The target was a Bacteroidales transcriptional regulator of the BlaI/MecI/CopY family, possibly a single domain of it. Its site was a largely helical surface of hydrophobic side chains bordered by polar and acidic ones.

Target sequence: MNKKNQSLTRTELHMMNLLWEKGTASVQQLHDELPEPKPPYTTTLSVMQVLTKKGIVTFDKEGRTNIYRPLLNREDYLDSFVDDAKENLFGGSIVNLFSFFAKREKLSKEEMQAILKEMEDDPLPTSPRGGDR

Starting minibinder, 78 residues: SEKEELIEEVIKLAEEVYKILEEVLKETDDEEIRKSAEKFMEFAEEAVEIAKEIPKKYLRRIKRLLKAAKRLLELANQ

The predicted pose of the binder on its target:
């Protein structure tokens, strides 16, 4: 399956936070709780339709009203948000940043490893501790 | 308060990292470096925007990431 990891726009995230707190909600219920200044209702509706197409939310009908619920939970979103940023900085392009910094002779291998180790606290206390301890 | 202090720390760090990354963009033509800098600038902006709405454990993770990024970037700019 082609899966695009999705960053959420500011408005999408706020909508998701409301939905995560409520568990389920209609578009009107979500819209009523948006902070001022509110987007038009039709914009809120469109956002929910986009989130549905992305597989981030779904809905069931109650009468004439769609009642939305999340398919993406908050922890999975936030884990991805942090992990993508971490990979961008330290895993994906860090070699290029390291070359930029190494030209300035300001960053030793030990210092780089110390910075990366500082990040090691992220969610891996349950990682296997095999190998060298 | 502990959460309010954490929010303020995240916002401050994010703004500092954003500024440093703007300087990186001025000093490199490397497309991959520029792309990574821009993506991390977007992360920093989003972190500021959502800081008040996310749980403390994620604020701590974001804070650690921003501190690490700031330290790396400051060493580069010395």
């Amino acid at each position: 399956m082609n899966k695009k990891n999705q960053s959420l726009t500011r408005t999408e995230l706020h909508m998701m936070n409301l939905l995560w707190e409520k568990g389920t909600a209609s578009v009107q219920q979500l819209h009523d709780e948006l902070p001022e200044p509110k987007p038009p209702y039709t914009t809120t509706l469109s956002v929910m339709q986009v989130l549905t197409k992305k597989g981030i939310v779904t809905f069931d009908k109650e009468g004439r009203t769609n009642i939305y619920r999340p398919l993406l939970n908050r922890e999975d979103y936030l884990d991805s948000f942090v992990d993508d940023a971490k990979e961008n900085l330290f895993g994906g392009s860090i070699v290029n940043l390291f070359s930029f910094f190494a030209k300035r002779e300001k960053l030793s291998k030990e210092e780089m490893q110390a910075i990366l180790k500082e990040m090691e606290d992220d969610p891996l206390p349950t990682s296997p501790r095999g190998g060298d301890r | 308060s502990e959460k309010e202090e954490l929010i303020e720390e995240v916002i401050k760090l994010a703004e500092e990292v954003y500024k440093i990354l703007e300087e990186v963009l001025k000093e490199t033509d490397d497309e991959e470096i520029r792309k990574s800098a821009e993506k991390f600038m977007e992360f920093a902006e989003e972190a500021v925007e959502i800081a008040k709405e996310i749980p403390k454990k994620y604020l701590r993770r974001i804070k650690r990431l921003l501190k690490a990024a700031k330290r790396l970037l400051e060493l580069a700019n010395q």

All structures and effects described here were computed, and none was measured. Mutations always refer to the binder, which initially met the target mainly through helices 2 and 3.

## Candidate 1

I33L, S36F and F43W changed helix 2, and I62M helix 3. The original residues touched target Asn96/Phe100, Asn88/Ser93, Phe81/Ala85 and Phe81/Val82, respectively. The variant was expected to bind more weakly than the starting design. Binder Phe36 reached target Leu89, Phe90 and Leu97 but gave up serine's hydrogen bonds, while Met62 lost target Val82. The added bulk may not have repaid those losses.

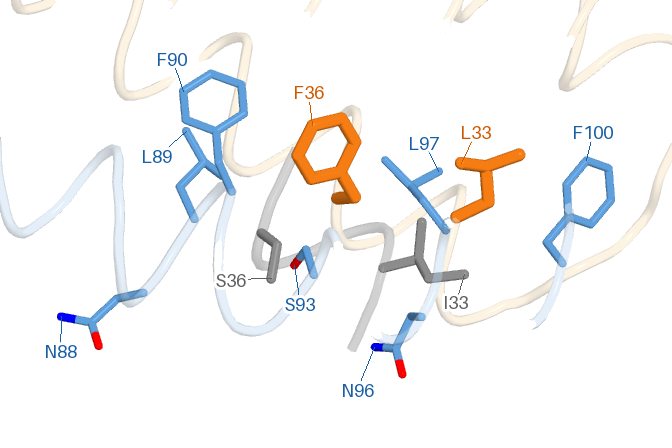
S36F and I33L near target Asn88, Ser93 and Leu97, with old side chains gray, new ones orange and target residues blue. Only one of the repeated predictions is pictured each time, with dashes for its possible hydrogen bonds; the text counts only contacts that most of the models share.

## Candidate 2

E32A and Q78Y replaced residues resting against target Asn96 and Lys106, while A47Y and E49K replaced ones grazing target Phe81 and Arg10. Predicted recognition was poorer than for the best design so far. No reliable pose emerged, leaving the cause unexplained.

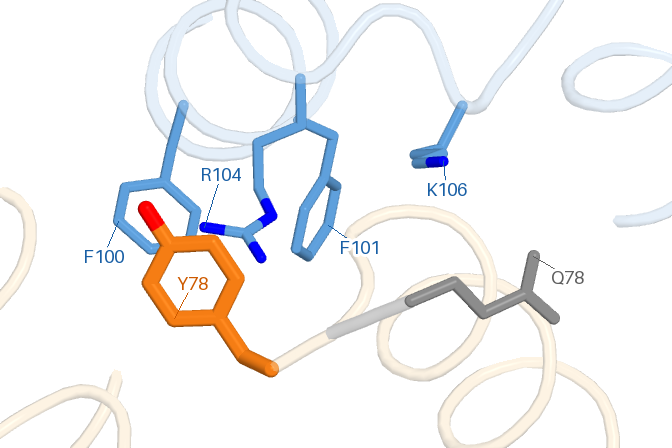
Q78Y, overlaid on the earlier pose, near target Phe101 and Lys106.

## Candidate 3

K57T in helix 3 and N77Y in the tail altered residues that only brushed target Glu75 and Arg104. Together they left predicted binding basically where it was. Binder Tyr77 gained target Phe101, perhaps offset by lost contacts with target Ser93 and Phe90.

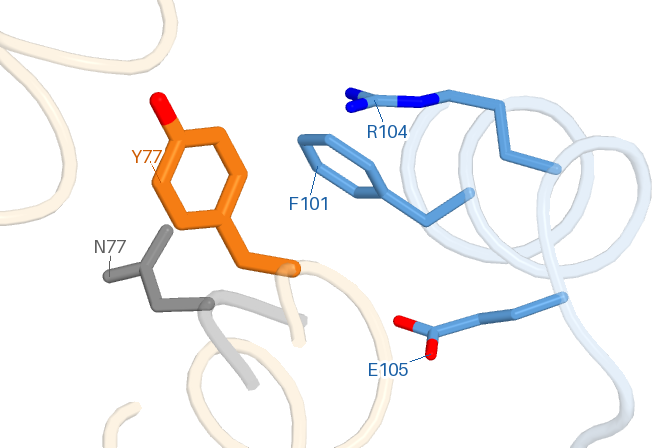
N77Y beside target Phe101 and Arg104.

## Candidate 4

F40V removed a ring lying against target Ala85 and Leu89. Y58L removed another that touched target Leu78 and hydrogen-bonded to Asp79 and the Glu75 backbone. The pair was predicted to be affinity-reducing. The pose moved, with binder Val40 meeting target Leu89 and Ser93, and binder Leu58 keeping only Leu78. Leucine's inability to replace the hydroxyl's bonds plausibly contributed.

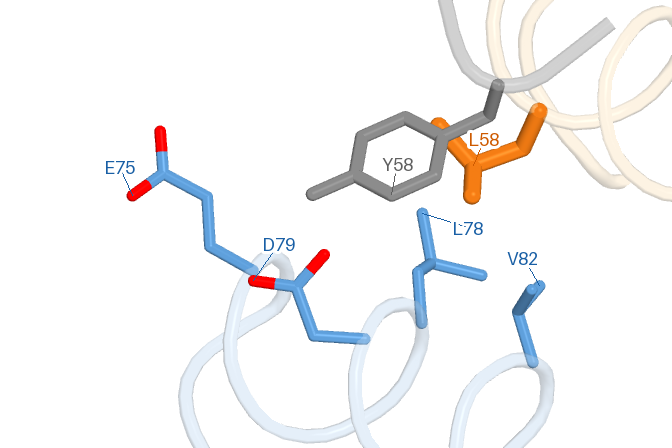
Y58L beside target Glu75, Leu78 and Asp79.

## Candidate 5

In helix 2, F40W enlarged the ring against target Ala85 and Leu89, and E53S shortened the hydrogen-bond partner of target His14. Computed affinity held roughly steady. Binder Trp40 kept Leu89, Ser53 made a backbone hydrogen bond with target Arg74, and binder Glu45 paired with target Arg10. These gains may have balanced lost bonds to target His14, Asp83, Asn88 and Ser93.

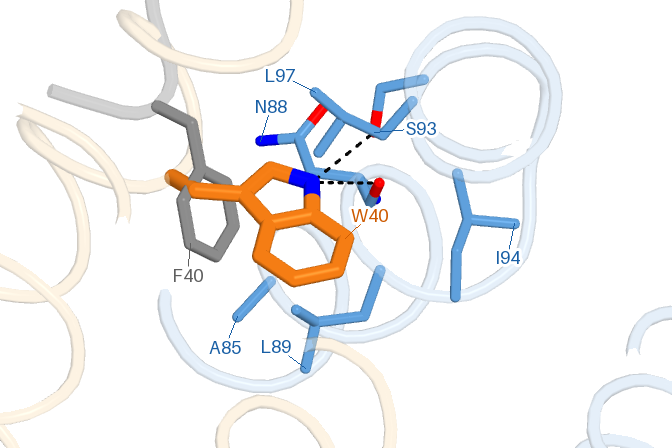
F40W near target Ala85 and Leu89.

## Candidate 6

K39N and F43M changed helix 2 contacts with target Asn88 and Phe81/Ala85; L73M and L75F changed helix 3 contacts with target Phe101 and Leu107. Set against the best design so far, modelled binding was about the same. Binder Met73 added target Phe98, and Phe75 added target Glu111 and Ile115, possibly compensating as binder Asn39 disengaged and Met43 left target Phe81.

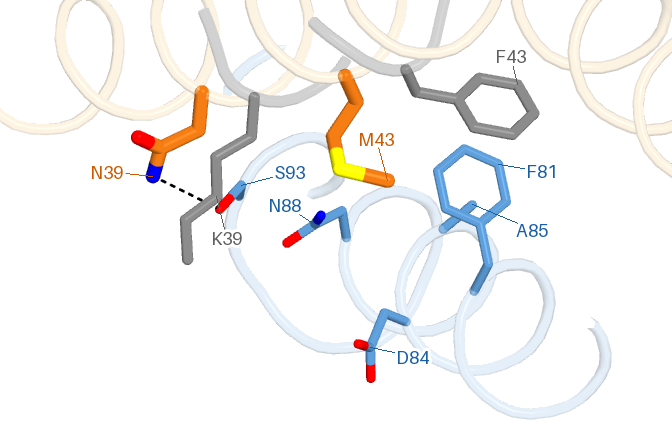
F43M and K39N near target Phe81, Ala85 and Asn88.

## Candidate 7

K39W replaced a lysine against target Asn88, and L65F a leucine nestled among target Ala85, Lys86, Phe90 and Met119. Weaker binding was expected of this variant. Binder Trp39 added target Asp84, but the pose shifted and binder Phe65 touched only target Ala85 and Leu89. A rigid ring may have fitted that hollow less well than leucine.

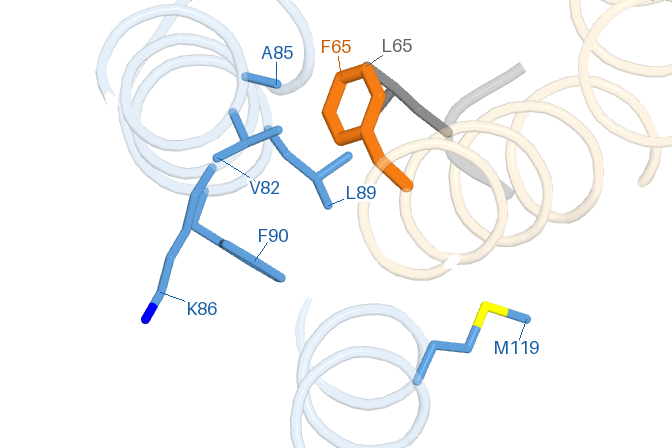
L65F among target Ala85, Lys86, Phe90 and Met119.

## Candidate 8

A47V enlarged a helix 2 residue skimming target Phe81, and I54Y a loop residue against target Leu78. Predicted recognition was far poorer than for the best design so far. Crowding was a possible cause, but without a dependable pose neither mutation could be singled out.

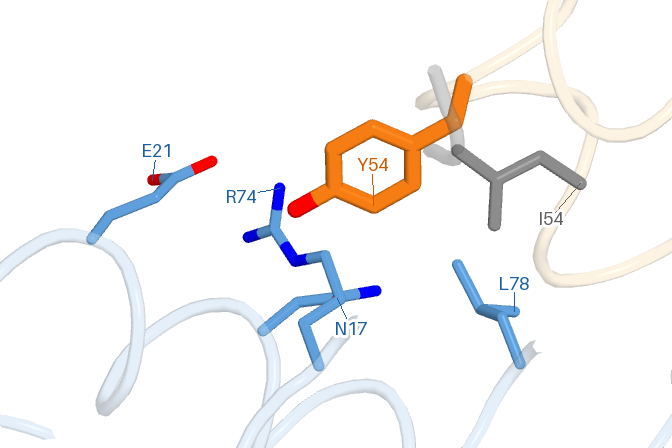
I54Y, overlaid on the earlier pose, near target Arg74 and Leu78.

## Candidate 9

F40I changed the residue against target Ala85 and Leu89, and I62Y the one against target Phe81 and Val82. The pair pushed predicted binding downward. Binder Ile40 kept Leu89 and reached target Ser93, Ile94 and Leu97. However, binder Tyr62 lost target Val82 and binder Phe43 lost target Phe81, suggesting disturbed packing around that ring.

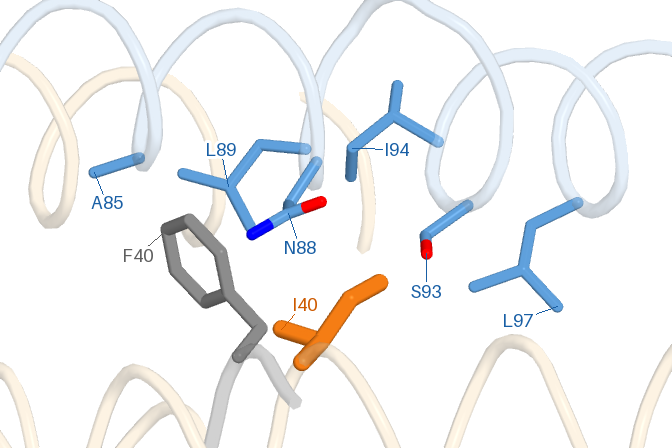
F40I near target Leu89, Ile94 and Leu97.

## Candidate 10

E53Q and Y58N put amides in place of residues hydrogen-bonded to target His14 and Glu75/Asp79, respectively. The combination was computed to be strongly affinity-reducing, and gave no trustworthy pose. Asparagine may have been too short to reproduce tyrosine's contacts, although its effect was not isolated.

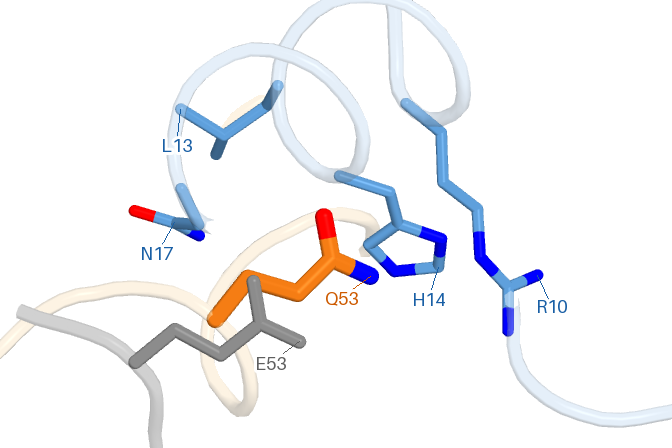
E53Q near target His14 and Asn17.

## Candidate 11

In helix 3, Y58E replaced the ring against target Glu75, Leu78 and Asp79, while R64K altered a marginal contact around target Glu118 and Asp122. Predicted affinity declined. The pose was uncertain, but glutamate would plausibly have sacrificed ring packing and repelled its acidic neighbours.

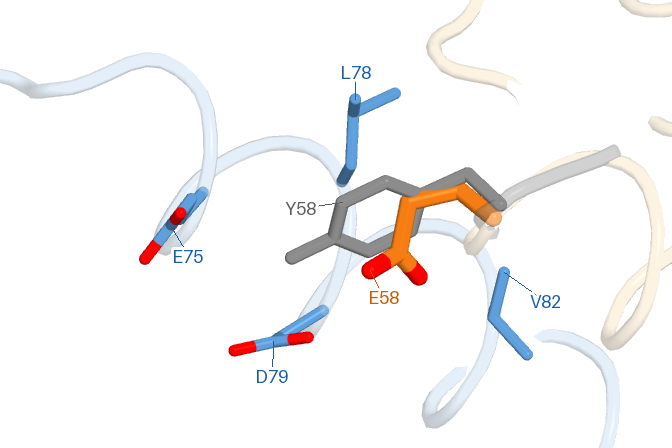
Y58E, overlaid on the earlier pose, near target Glu75 and Asp79.

## Candidate 12

E32F changed the residue against target Asn96, and L72E a helix 3 leucine among target Phe101, Leu107 and Ile115. Compared with the best design so far, modelled binding was inferior. No pose was secure, though burying a charge among hydrophobic residues was a likely cost.

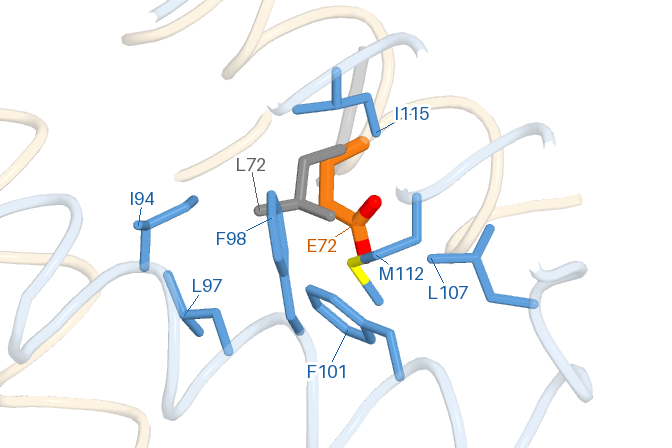
L72E near target Phe101, Leu107 and Ile115.

## Candidate 13

F43M, Y58I and I62L altered contacts along the target stretch from Glu75 to Ala85, and A76E replaced an alanine against target Phe100 and Phe101. The variant was expected to bind far more weakly, and could not be placed reliably. Losing tyrosine's bonds and adding charge beside aromatic rings may both have hurt.

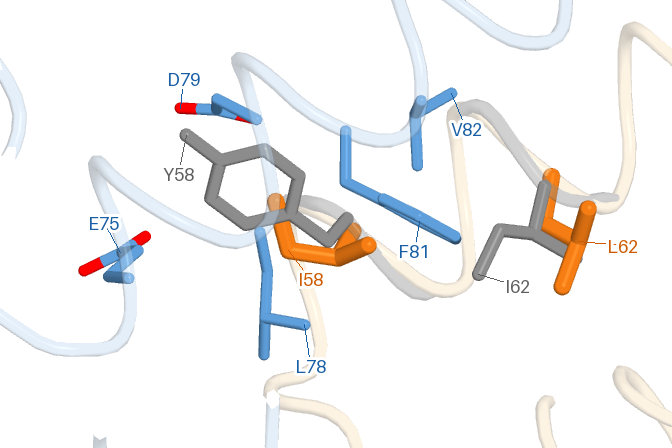
Y58I and I62L near target Leu78, Asp79 and Phe81.

## Candidate 14

In helix 2, E32T changed the residue against target Asn96, and I50K an isoleucine touching target Leu13 and Phe81. Predicted recognition improved over the starting design, and both mutations were carried forward. Binder Thr32 kept Asn96. Binder Lys50 lay along target Thr9 and Leu13 and hydrogen-bonded to target Tyr77 and the Leu8 backbone. Lysine probably suited this edge because its carbon chain could pack while its amine reached polar partners, though E32T may also have helped.

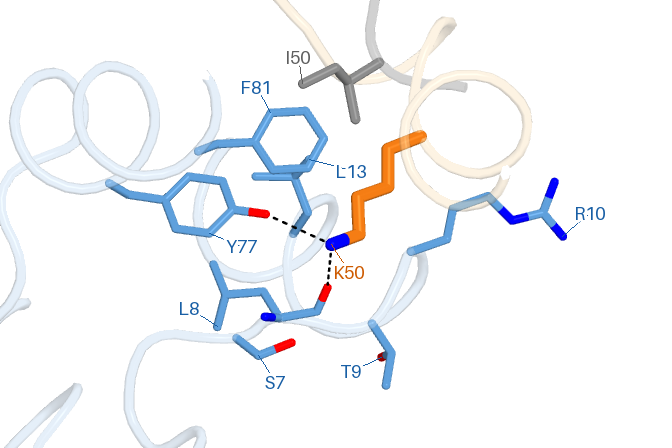
I50K among target Leu8, Leu13 and Tyr77.

## Candidate 15

T32R and S36D changed residues touching target Asn96 and hydrogen-bonding to target Ser93, respectively. E38K altered a position without stable contact, and Q78F a terminus grazing target Lys106. Together they pushed predicted binding upward, and all were kept. Binder Asp36 bonded to the side chain and backbone of target Ser93, made a backbone hydrogen bond with target Asn88 and touched Ile94. Binder Phe78, Glu27 and Thr28 gathered around target Phe101. Since binder Arg32 and Lys38 made little or no contact, the richer bonding and ring packing seemed the likelier causes.

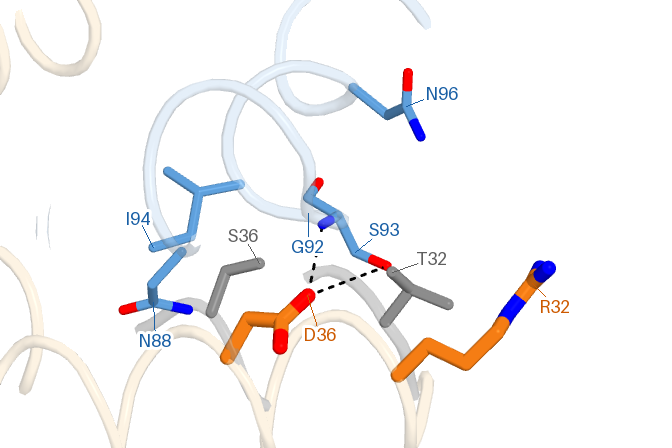
S36D and T32R near target Asn88, Ser93 and Ile94.

## Candidate 16

E2R changed a helix 1 residue with no lasting contact, and A47Y the alanine skimming target Phe81. Against the updated best design so far, the pair was predicted to be affinity-reducing. Binder Arg2 stayed unengaged, while Tyr47 met target Phe81 and Ala85. Binder Phe43 lost Phe81, suggesting that the new ring displaced an existing contact.

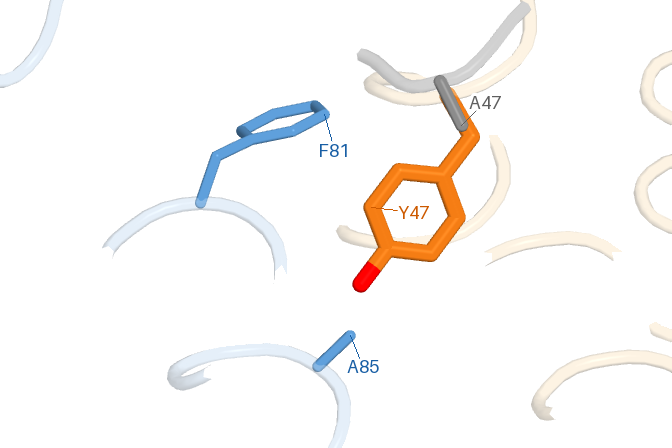
A47Y beside target Phe81 and Ala85.

## Candidate 17

R32E, R64E and F78Q replaced residues brushing target Ser93, touching target Glu120/Asp121 and resting on target Phe101, respectively. E53Y replaced a glutamate bonded to target His14 and Asn17. Computed affinity declined. Binder Tyr53 kept His14 and reached target Arg10 but lost Asn17; neither new glutamate engaged, and binder Gln78 left Phe101. Any of these losses could have contributed.

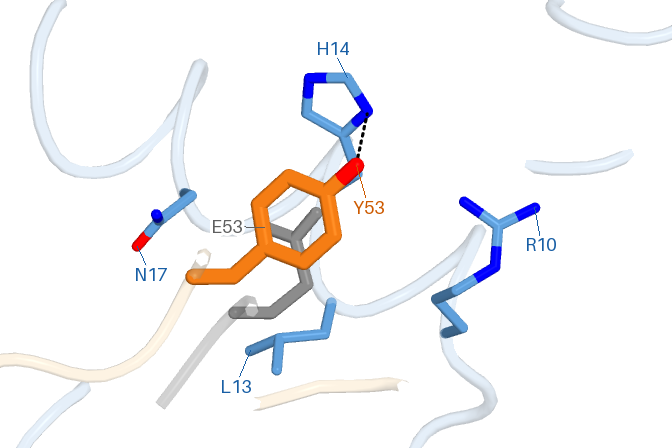
E53Y near target Arg10, His14 and Asn17.

## The resulting design

Candidate 15 was the best overall, with far better predicted binding than the start and a confidently modelled interface. It carried E32R (by way of threonine), S36D, E38K, I50K and Q78F.

Final sequence: SEKEELIEEVIKLAEEVYKILEEVLKETDDERIRKDAKKFMEFAEEAVEKAKEIPKKYLRRIKRLLKAAKRLLELANF

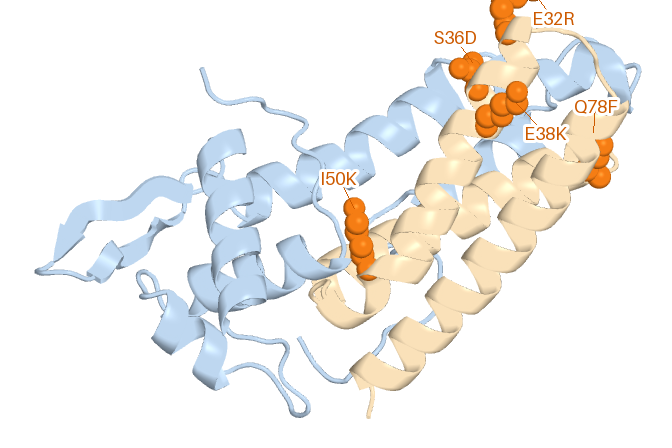
The final complex, with the target pale blue, the binder pale orange and side chains differing from the start as orange spheres.

The predictions favored a hydrophobic centre with hydrogen bonds at its margins. Binder Phe40, Phe43, Ile62 and Leu65 covered the target stretch from Phe81 to Leu89, while binder Leu72 met target Ile94, Phe98 and Ile115. Binder Tyr58 combined packing on target Leu78 with a bond to Asp79, and every candidate replacing it fared worse.

Around that centre, the favored binder residues were lysine at 50 for target Leu8 and Tyr77, aspartate at 36 for target Ser93, and an aromatic at 78 for target Phe101. Tryptophan at 40, methionine at 43 and serine at 53 each appeared in a roughly neutral candidate.

The predictions argued against enlarging binder positions 47 and 54, placing rings at 62 or 65, shrinking 40 to an aliphatic residue, or putting acids at 58, 72 or 76. Because mutations always came in groups, each of these preferences remained an inference.